The starting design was an 81-residue minibinder that laid its first two helices, and the loop between them, against a response regulator receiver protein from Flavobacteriaceae. All structures and binding changes described here were predicted by computer, and none was observed in an experiment.

Target sequence: MNNLEKILVVEDDLLTMKILNFILKKEGFAVSSAKDGLDAIERIAVIQPDMVITDVMLPLKSGLEVTSYVKDNFPNIPVIVLSALGEEERTVTKAFELGADDFVAKPFNPNEFLLRVKRLLTKKNARIAV

Starting binder sequence: SREAAYRAAEQIIRQFLDFGNDHTETPEEERELGDINSLAVLILLQGKYGPEEGYRVYARKAPRYPSGRELAEGVLAELAQ

Folding the sequences together gives this model.
């Protein structure tokens, strides 16, 4: 029985990971974590989460490589890319070119972030229901 | 810069405290909130004073508060002065 939507959070920053885990769990999501891009790709293949939230800067494989993997293999899974303050416009452009569904700069407002998460999941579910 | 990083950390804490105030219902959630706020305060103080002095300041302040939430609230109030 899998009533909770599953979100994979890919983040190597401890504070950001703890914040995301707390706010997503409180909102009723099942949360899985990966601390690097290679682990993330392995977990995506096994779990097939309903959403991936990934930082750009990760050990081993970047969040852009994670995004590319998801869109090549599981194109219906929405991806939100998180960036550090001051990230270059080139990186933003590349994320959307690879198929990212949203790009969110840190720091973010938790309530606004949750609205973005829910919007993408509602959009995904509406396509499936029709 | 370190000042920009400090301001970004401060903003995260304020926004997360606001979220926690509206969404924390159980002792487990309050403990989890406290742990997150304590870590965030440590990072904030290390951004402000540098890694070593920030930790010393944190170590002096943290025991004076009964929770990480109250620590975060107290530190932010002091910095607003």
């Amino acid at each position: 029985m899998n009533n909770l939507e599953k979100i994979l959070v890919v983040e190597d920053d401890l504070l950001t990971m703890k914040i995301l885990n707390f706010i997503l769990k409180k909102e009723g999501f099942a949360v899985s974590s990966a601390k690097d891009g290679l682990d993330a790709i392995e977990r995506i293949a096994v779990i097939q989460p309903d959403m991936v939230i990934t930082d750009v800067m990760l050990p081993l494989k970047s969040g852009l490589e994670v995004t590319s993997y998801v869109k090549d293999n599981f194109p219906n899974i929405p991806v939100i890319v998180l960036s550090a303050l001051g990230e270059e416009e080139r990186t933003v452009t590349k994320a959307f070119e690879l198929g990212a569904d949203d790009f969110v700069a840190k720091p973010f407002n938790p309530n606004e972030f949750l609205l973005r998460v829910k919007r993408l999941l509602t959009k995904k579910n509406a396509r499936i229901a029709v | 810069s370190r000042e920009a990083a400090y301001r970004a950390a401060e903003q995260i804490i304020r926004q997360f405290l606001d979220f926690g105030n509206d969404h924390t219902e159980t002792p487990e959630e309050e403990r989890e909130l406290g742990d997150i706020n304590s870590l965030a305060v440590l990072i904030l103080l290390q951004g402000k004073y540098g890694p070593e002095e920030g930790y010393r300041v944190y170590a002096r302040k943290a025991p004076r508060y009964p929770s990480g939430r109250e620590l975060a609230e107290g530190v932010l109030a002091e910095l607003a002065q």

On the binder's first helix, Ile12 and Gln15 met the target's loop residues Pro107 and Asn109, while Phe16 and Phe19 covered a largely hydrophobic patch around target Ile19, Phe22, Ile23 and Pro110. The binder's second helix ran across target Phe22, Lys18, Leu15 and Leu14. Target Lys26 formed a salt bridge with binder Glu29 and a hydrogen bond with the backbone of binder His23.

## Trial 1: F19M and L39Y

The mutations F19M and L39Y came out about level with the start in the prediction. Binder Phe19 had touched target Phe22, Ile23, Pro110, Asn111 and Leu114, whereas methionine kept only Pro110. Binder Tyr39 stayed on target Leu14 and Leu15 but lost Lys18. New contacts from binder Ile12 and Phe16 may have compensated. The start remained the current lead.

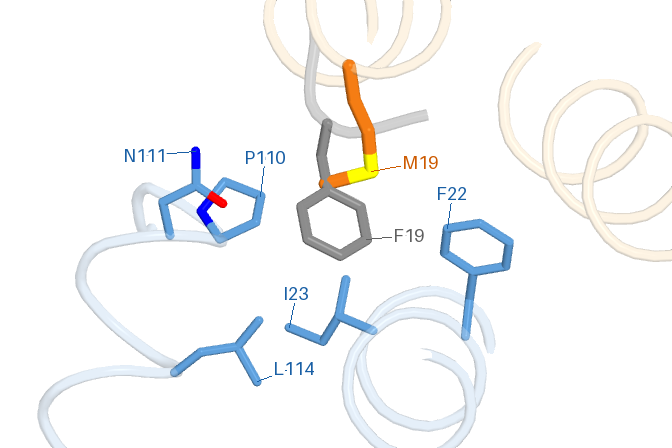
F19M, with the old side chain in gray, the new one in orange, and target Phe22, Ile23, Pro110, Asn111 and Leu114 in blue. Each close-up shows one of several predicted models, with close polar atoms joined by dashes; the text follows the consensus of the predictions, so the two can differ.

## Trial 2: H23F and E73R

Pairing H23F with E73R made little predicted difference. In the binder's loop, Phe23 kept the backbone hydrogen bond to target Lys26 and reached Ile23 and Leu114. However, binder Phe19 lost target Phe22 and Leu114, so packing may simply have been redistributed. Binder position 73, on the fourth helix, had no lasting contact either way.

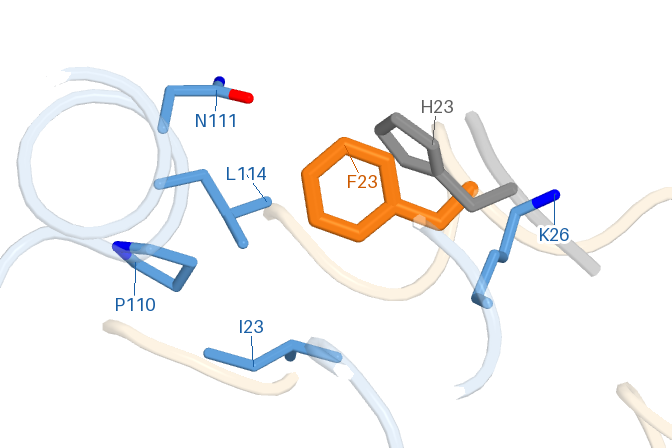
H23F beside target Ile23, Lys26 and Leu114.

## Trial 3: F19Y

F19Y alone came out far ahead in the prediction and became the current lead. The tyrosine still rested on target Phe22, Ile23, Pro110 and Leu114, though no longer on Asn111. Elsewhere, binder Ile12 gained target Leu15, and binder Ile36 gained target Ile19. Tyrosine adds only a hydroxyl, which might suit the polar rim of a hydrophobic patch, but no new hydrogen bond appeared, and the contacts did not fully explain so large a gain.

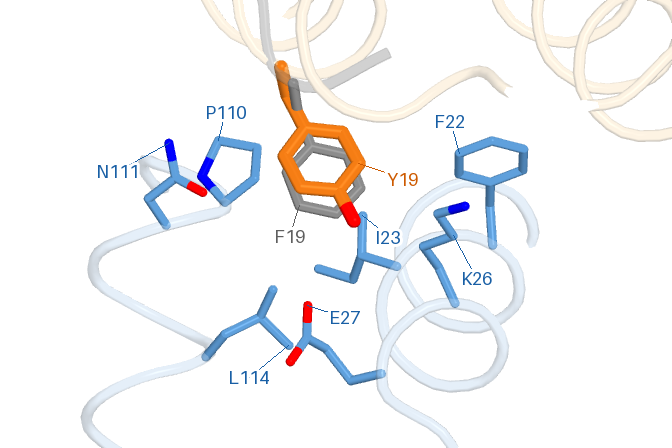
F19Y among target Phe22, Ile23, Glu27, Pro110 and Leu114.

## Trial 4: A8F and F16Q

With A8F and F16Q, the design fell far behind the current lead in the prediction. Binder Phe8 added target Lys106 to alanine's contact with Pro107. Binder Gln16 kept target Ile19 but lost Phe22. Replacing an aromatic ring with a polar amide over this greasy surface was the likelier cost, although neither mutation was tried alone.

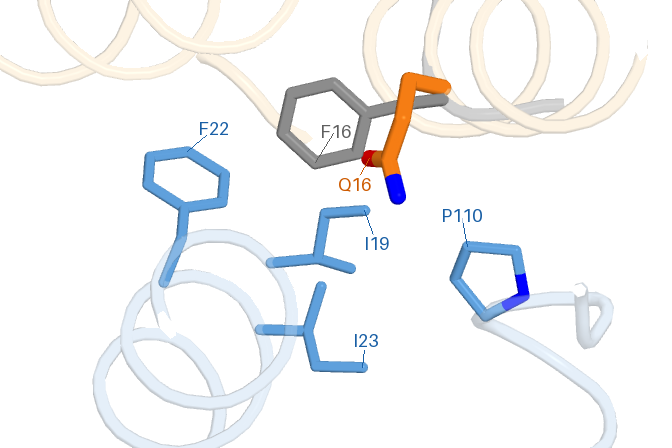
F16Q facing target Ile19, Phe22, Ile23 and Pro110.

## Trial 5: I12Q and E25F

I12Q and E25F put the design far ahead in the prediction, and both were carried forward. Binder Ile12 had leaned on target Leu15 and Pro107. Glutamine instead met Ile19, Pro107 and Phe108, and hydrogen-bonded to the Phe108 backbone. Loops often leave backbone groups free for such an amide.

In the binder's own loop, Phe25 exchanged a salt bridge with target Lys26 for packing against Phe22 and Lys26. The backbone bond to Lys26 passed from binder His23 to Thr24, while binder Asp22 and His23 both gained hydrogen bonds to target Asn111. Either mutation, or both, could have driven the gain.

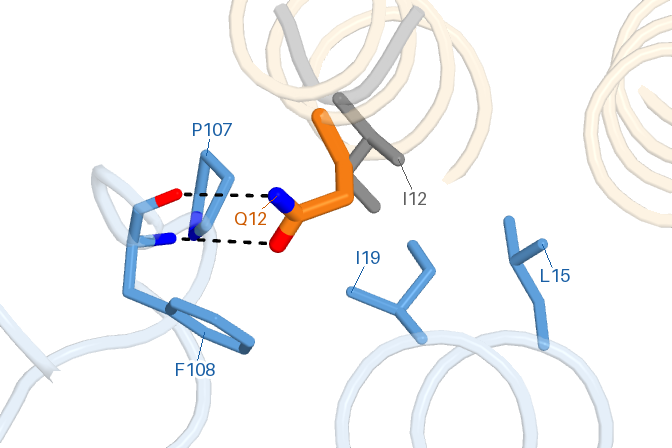
I12Q near target Leu15, Ile19, Pro107 and Phe108.

## Trial 6: Q15V and I36Q

The prediction placed Q15V with I36Q far behind. In the current lead, binder Gln15 touched target Phe108 and hydrogen-bonded to the Asn109 backbone, while binder Ile36 lay against target Lys18 and Phe22. The variant could not be placed reliably on the target, leaving no new contacts to interpret.

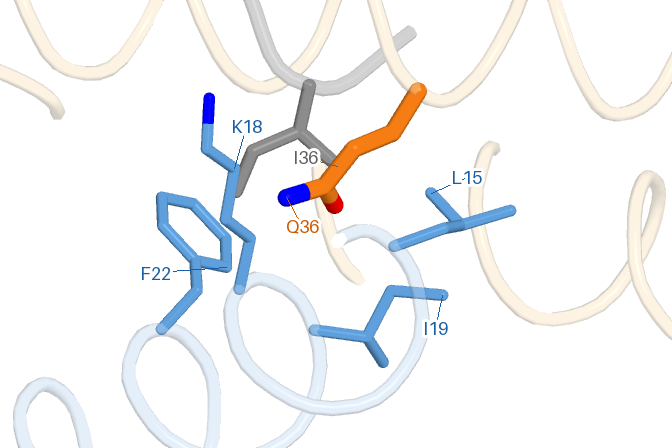
I36Q with target Leu15, Lys18, Ile19 and Phe22.

## Trial 7: Y19M and E29W

Y19M and E29W together came out far behind in the prediction. Binder Met19 held target Phe22 and Pro110 but lost Ile23. Binder Trp29 added target Lys25, yet could not replace glutamate's salt bridge with Lys26. The hydrogen bonds from binder Asp22 and Thr24 also vanished. Losing the tyrosine, the charge or both plausibly outweighed the added contact.

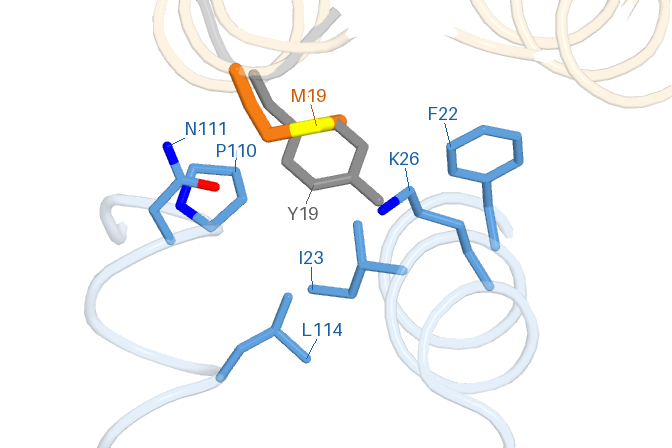
Y19M against target Phe22, Ile23 and Pro110.

## Trial 8: D22T and A40V

Combining D22T and A40V left the design far behind in the prediction. Binder Thr22 only grazed target Asn111, and the hydrogen bonds to that residue from binder positions 22 and 23 were both lost. Binder Val40 touched target Leu15, as alanine had. The missing bonds offered one explanation, though crowding by the branched valine could not be excluded.

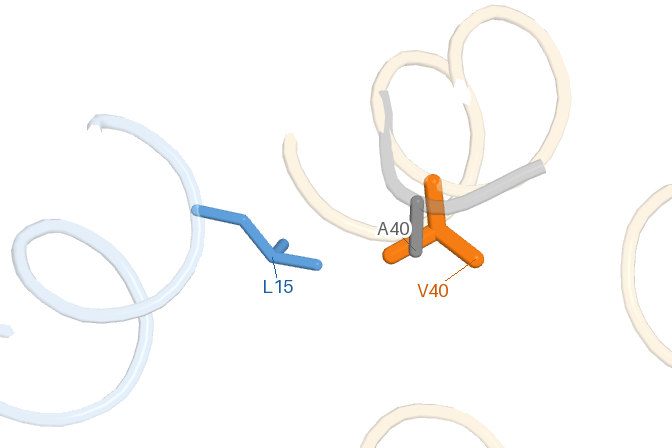
A40V next to target Leu15.

## Trial 9: A9T and L33F

A9T with L33F came out ahead in the prediction, and both joined the current lead. Binder Thr9 brushed target Leu15, where alanine had made no consistent contact. On the binder's second helix, Phe33 met target Phe22 just as leucine had. One aromatic ring may have fitted better against another, but the contacts changed little and neither mutation could be credited alone.

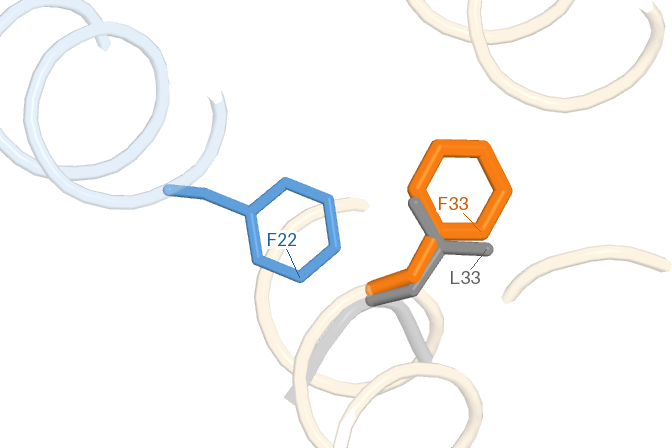
L33F alongside target Phe22.

## Trial 10: Q15N and F25L

Q15N and F25L finished roughly even with the current lead in the prediction. Binder Asn15 kept target Asn109 and added a hydrogen bond to the Phe108 backbone. Binder Leu25 covered target Phe22 and Lys26 as phenylalanine had, suggesting that a ring was not essential there.

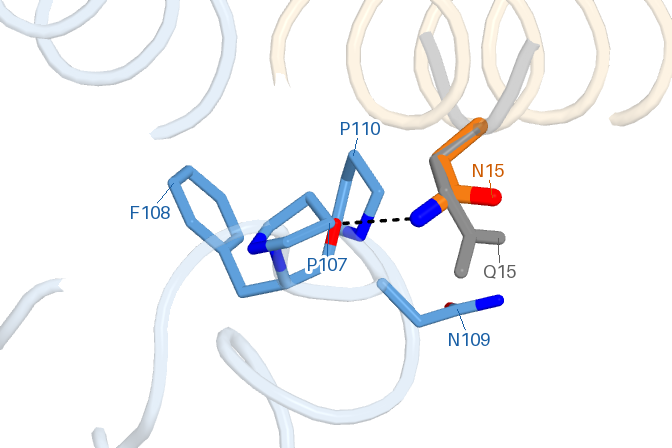
Q15N beside target Pro107, Phe108, Asn109 and Pro110.

## Trial 11: Q15V

By itself, Q15V left the prediction essentially unchanged. Valine retained target Asn109 and added Pro110, while binder His23 lost its bond to target Asn111. This tolerance pointed to I36Q as the likelier problem in trial 6, perhaps because it put a polar group into hydrophobic packing, although the current lead had changed since then.

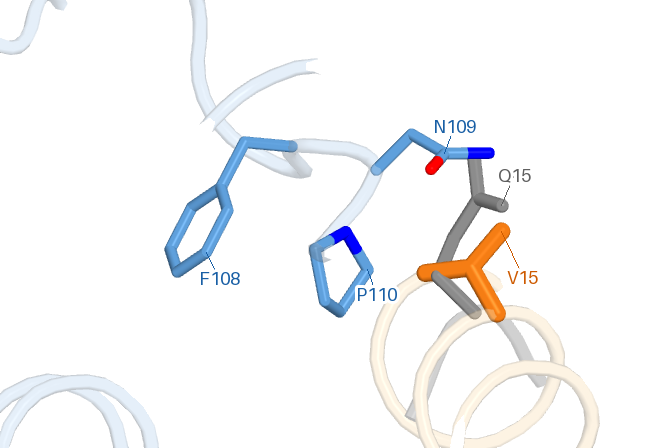
Q15V near target Phe108, Asn109 and Pro110.

## Trial 12: Q15N and R31E

The variant carrying Q15N and R31E came out neither ahead nor behind in the prediction. Binder Asn15 again bonded to the backbone of target Phe108, and packed against Phe108 and Asn109. Binder position 31 stayed out of regular contact, which may be why reversing its charge was tolerated.

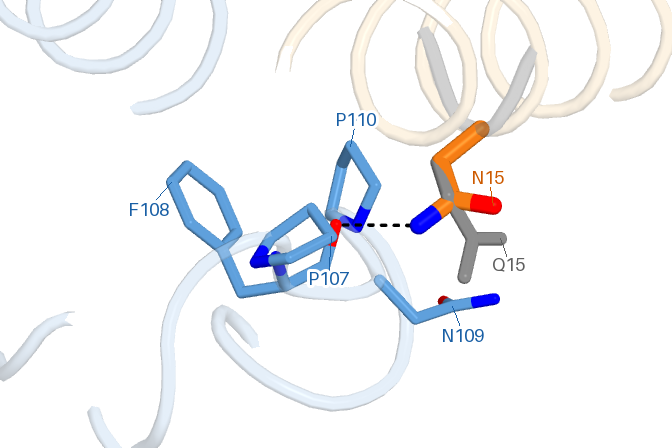
Q15N with target Phe108 and Asn109.

## Trial 13: Y19R and E29Q

Y19R plus E29Q came out behind in the prediction. Binder Arg19 gained a salt bridge with target Glu27 and a hydrogen bond to Asn111, but gave up Phe22. Binder Gln29 lost target Lys26, and the hydrogen bonds from binder His23 and Thr24 disappeared. The new polar contacts apparently did not repay those losses.

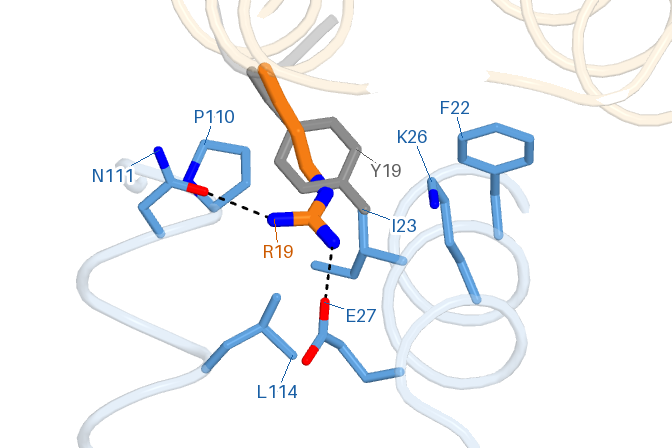
Y19R among target Phe22, Ile23, Glu27 and Asn111.

## Trial 14: A8G and Q11F

A8G and Q11F produced a near tie in the prediction. Binder position 8 still only skimmed target Pro107, and Phe11 rested on that proline as glutamine had, so the ring found no new partner. Binder His23 lost its bond to target Asn111.

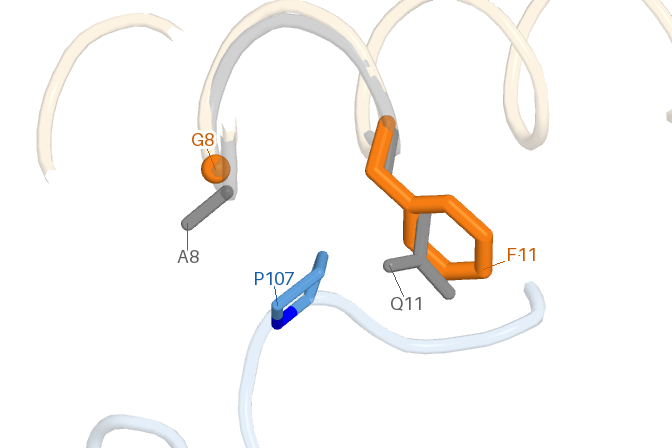
Q11F and A8G around target Pro107.

## Trial 15: A4K and Y19R

In the prediction, A4K with Y19R landed behind the current lead. Binder Lys4 made glancing contact with target Leu85, and binder Glu32 gained a salt bridge to target Lys25. Binder Arg19 again traded target Phe22 for Glu27 and Asn111, and binder His23 again lost its Asn111 bond. Two setbacks sharing Y19R suggested that arginine was a poor substitute for tyrosine here.

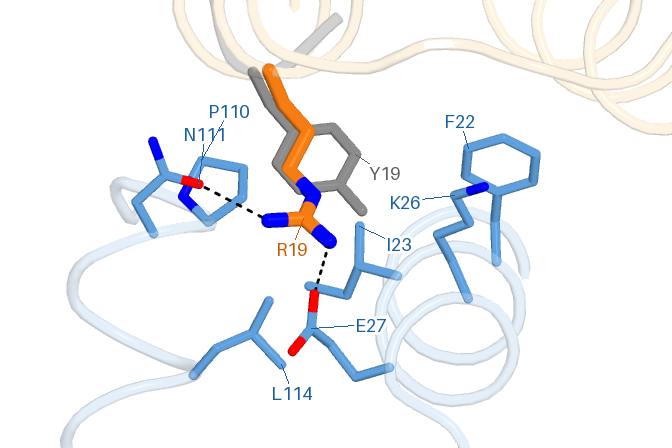
Y19R beside target Phe22, Glu27, Pro110 and Asn111.

## Trial 16: F25I and E29Q

F25I and E29Q kept pace with the current lead in the prediction. Both new side chains still lay against target Phe22 and Lys26. Binder Gln29 replaced the salt bridge to that lysine with a hydrogen bond, and binder Tyr19 also reached it. The charge therefore seemed dispensable, further implicating Y19R in trial 13.

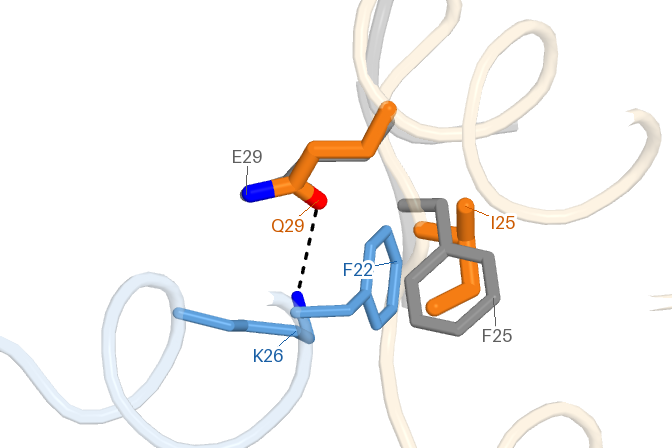
E29Q and F25I facing target Phe22 and Lys26.

## Trial 17: Q15N

On its own, Q15N came out about level in the prediction. Asparagine kept target Asn109 and once more bonded to the Phe108 backbone. A hydrogen bond at an interface usually replaces one to water, which may explain the lack of a gain.

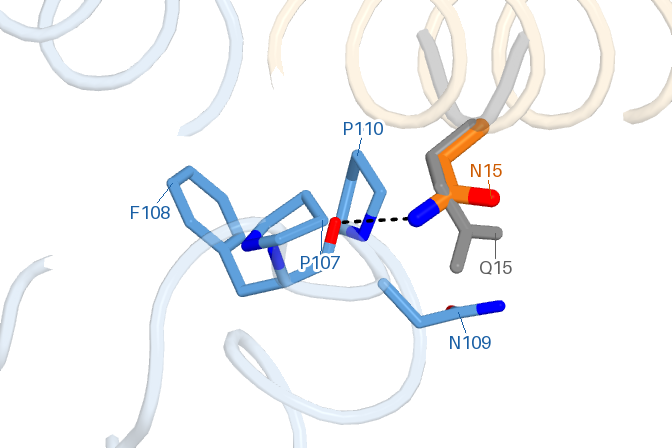
Q15N alongside target Pro107, Phe108, Asn109 and Pro110.

## The final design and what the predictions favored

The best design overall came from trial 9. It carried A9T, I12Q, F19Y, E25F and L33F, and came out far ahead of the start in the prediction, with a confidently modelled interface.

Final binder sequence: SREAAYRATEQQIRQFLDYGNDHTFTPEEEREFGDINSLAVLILLQGKYGPEEGYRVYARKAPRYPSGRELAEGVLAELAQ

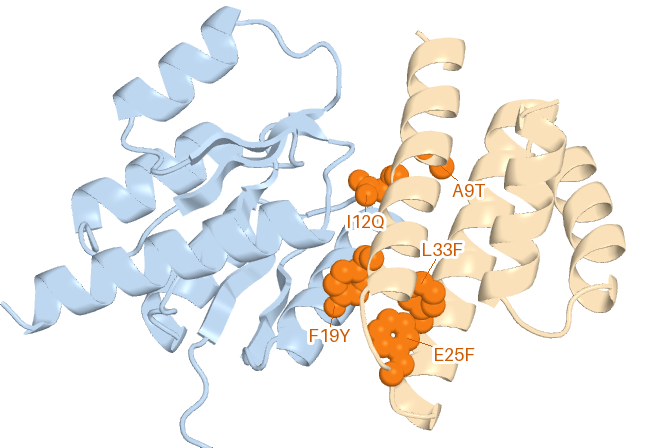
The final complex, with the target in pale blue, the binder in pale orange and the side chains that differ from the start as orange spheres.

The predictions favored a hydrophobic cover around target Phe22, supplied by binder Phe16, Tyr19, Phe25, Phe33 and Ile36, with binder Leu39, Ala40 and Ile43 extending over target Leu14 and Leu15. Tyrosine at binder position 19 had the clearest support, as the only gain from a single mutation. Position 25 accepted phenylalanine, leucine or isoleucine.

Around that patch, they favored designs with polar anchors: binder Gln12 on the backbone of target Phe108, binder Asp22 on target Asn111, and glutamate or glutamine at binder position 29 beside target Lys26. Binder position 15 was permissive, taking glutamine, asparagine or valine.

They argued against arginine at binder position 19 despite its added salt bridge, and against glutamine at positions 16 and 36, though each of these was inferred from paired mutations. Y19M with E29W and D22T with A40V were also combinations to avoid. In the predictions, extra polar contacts did not make up for giving away packing on target Phe22.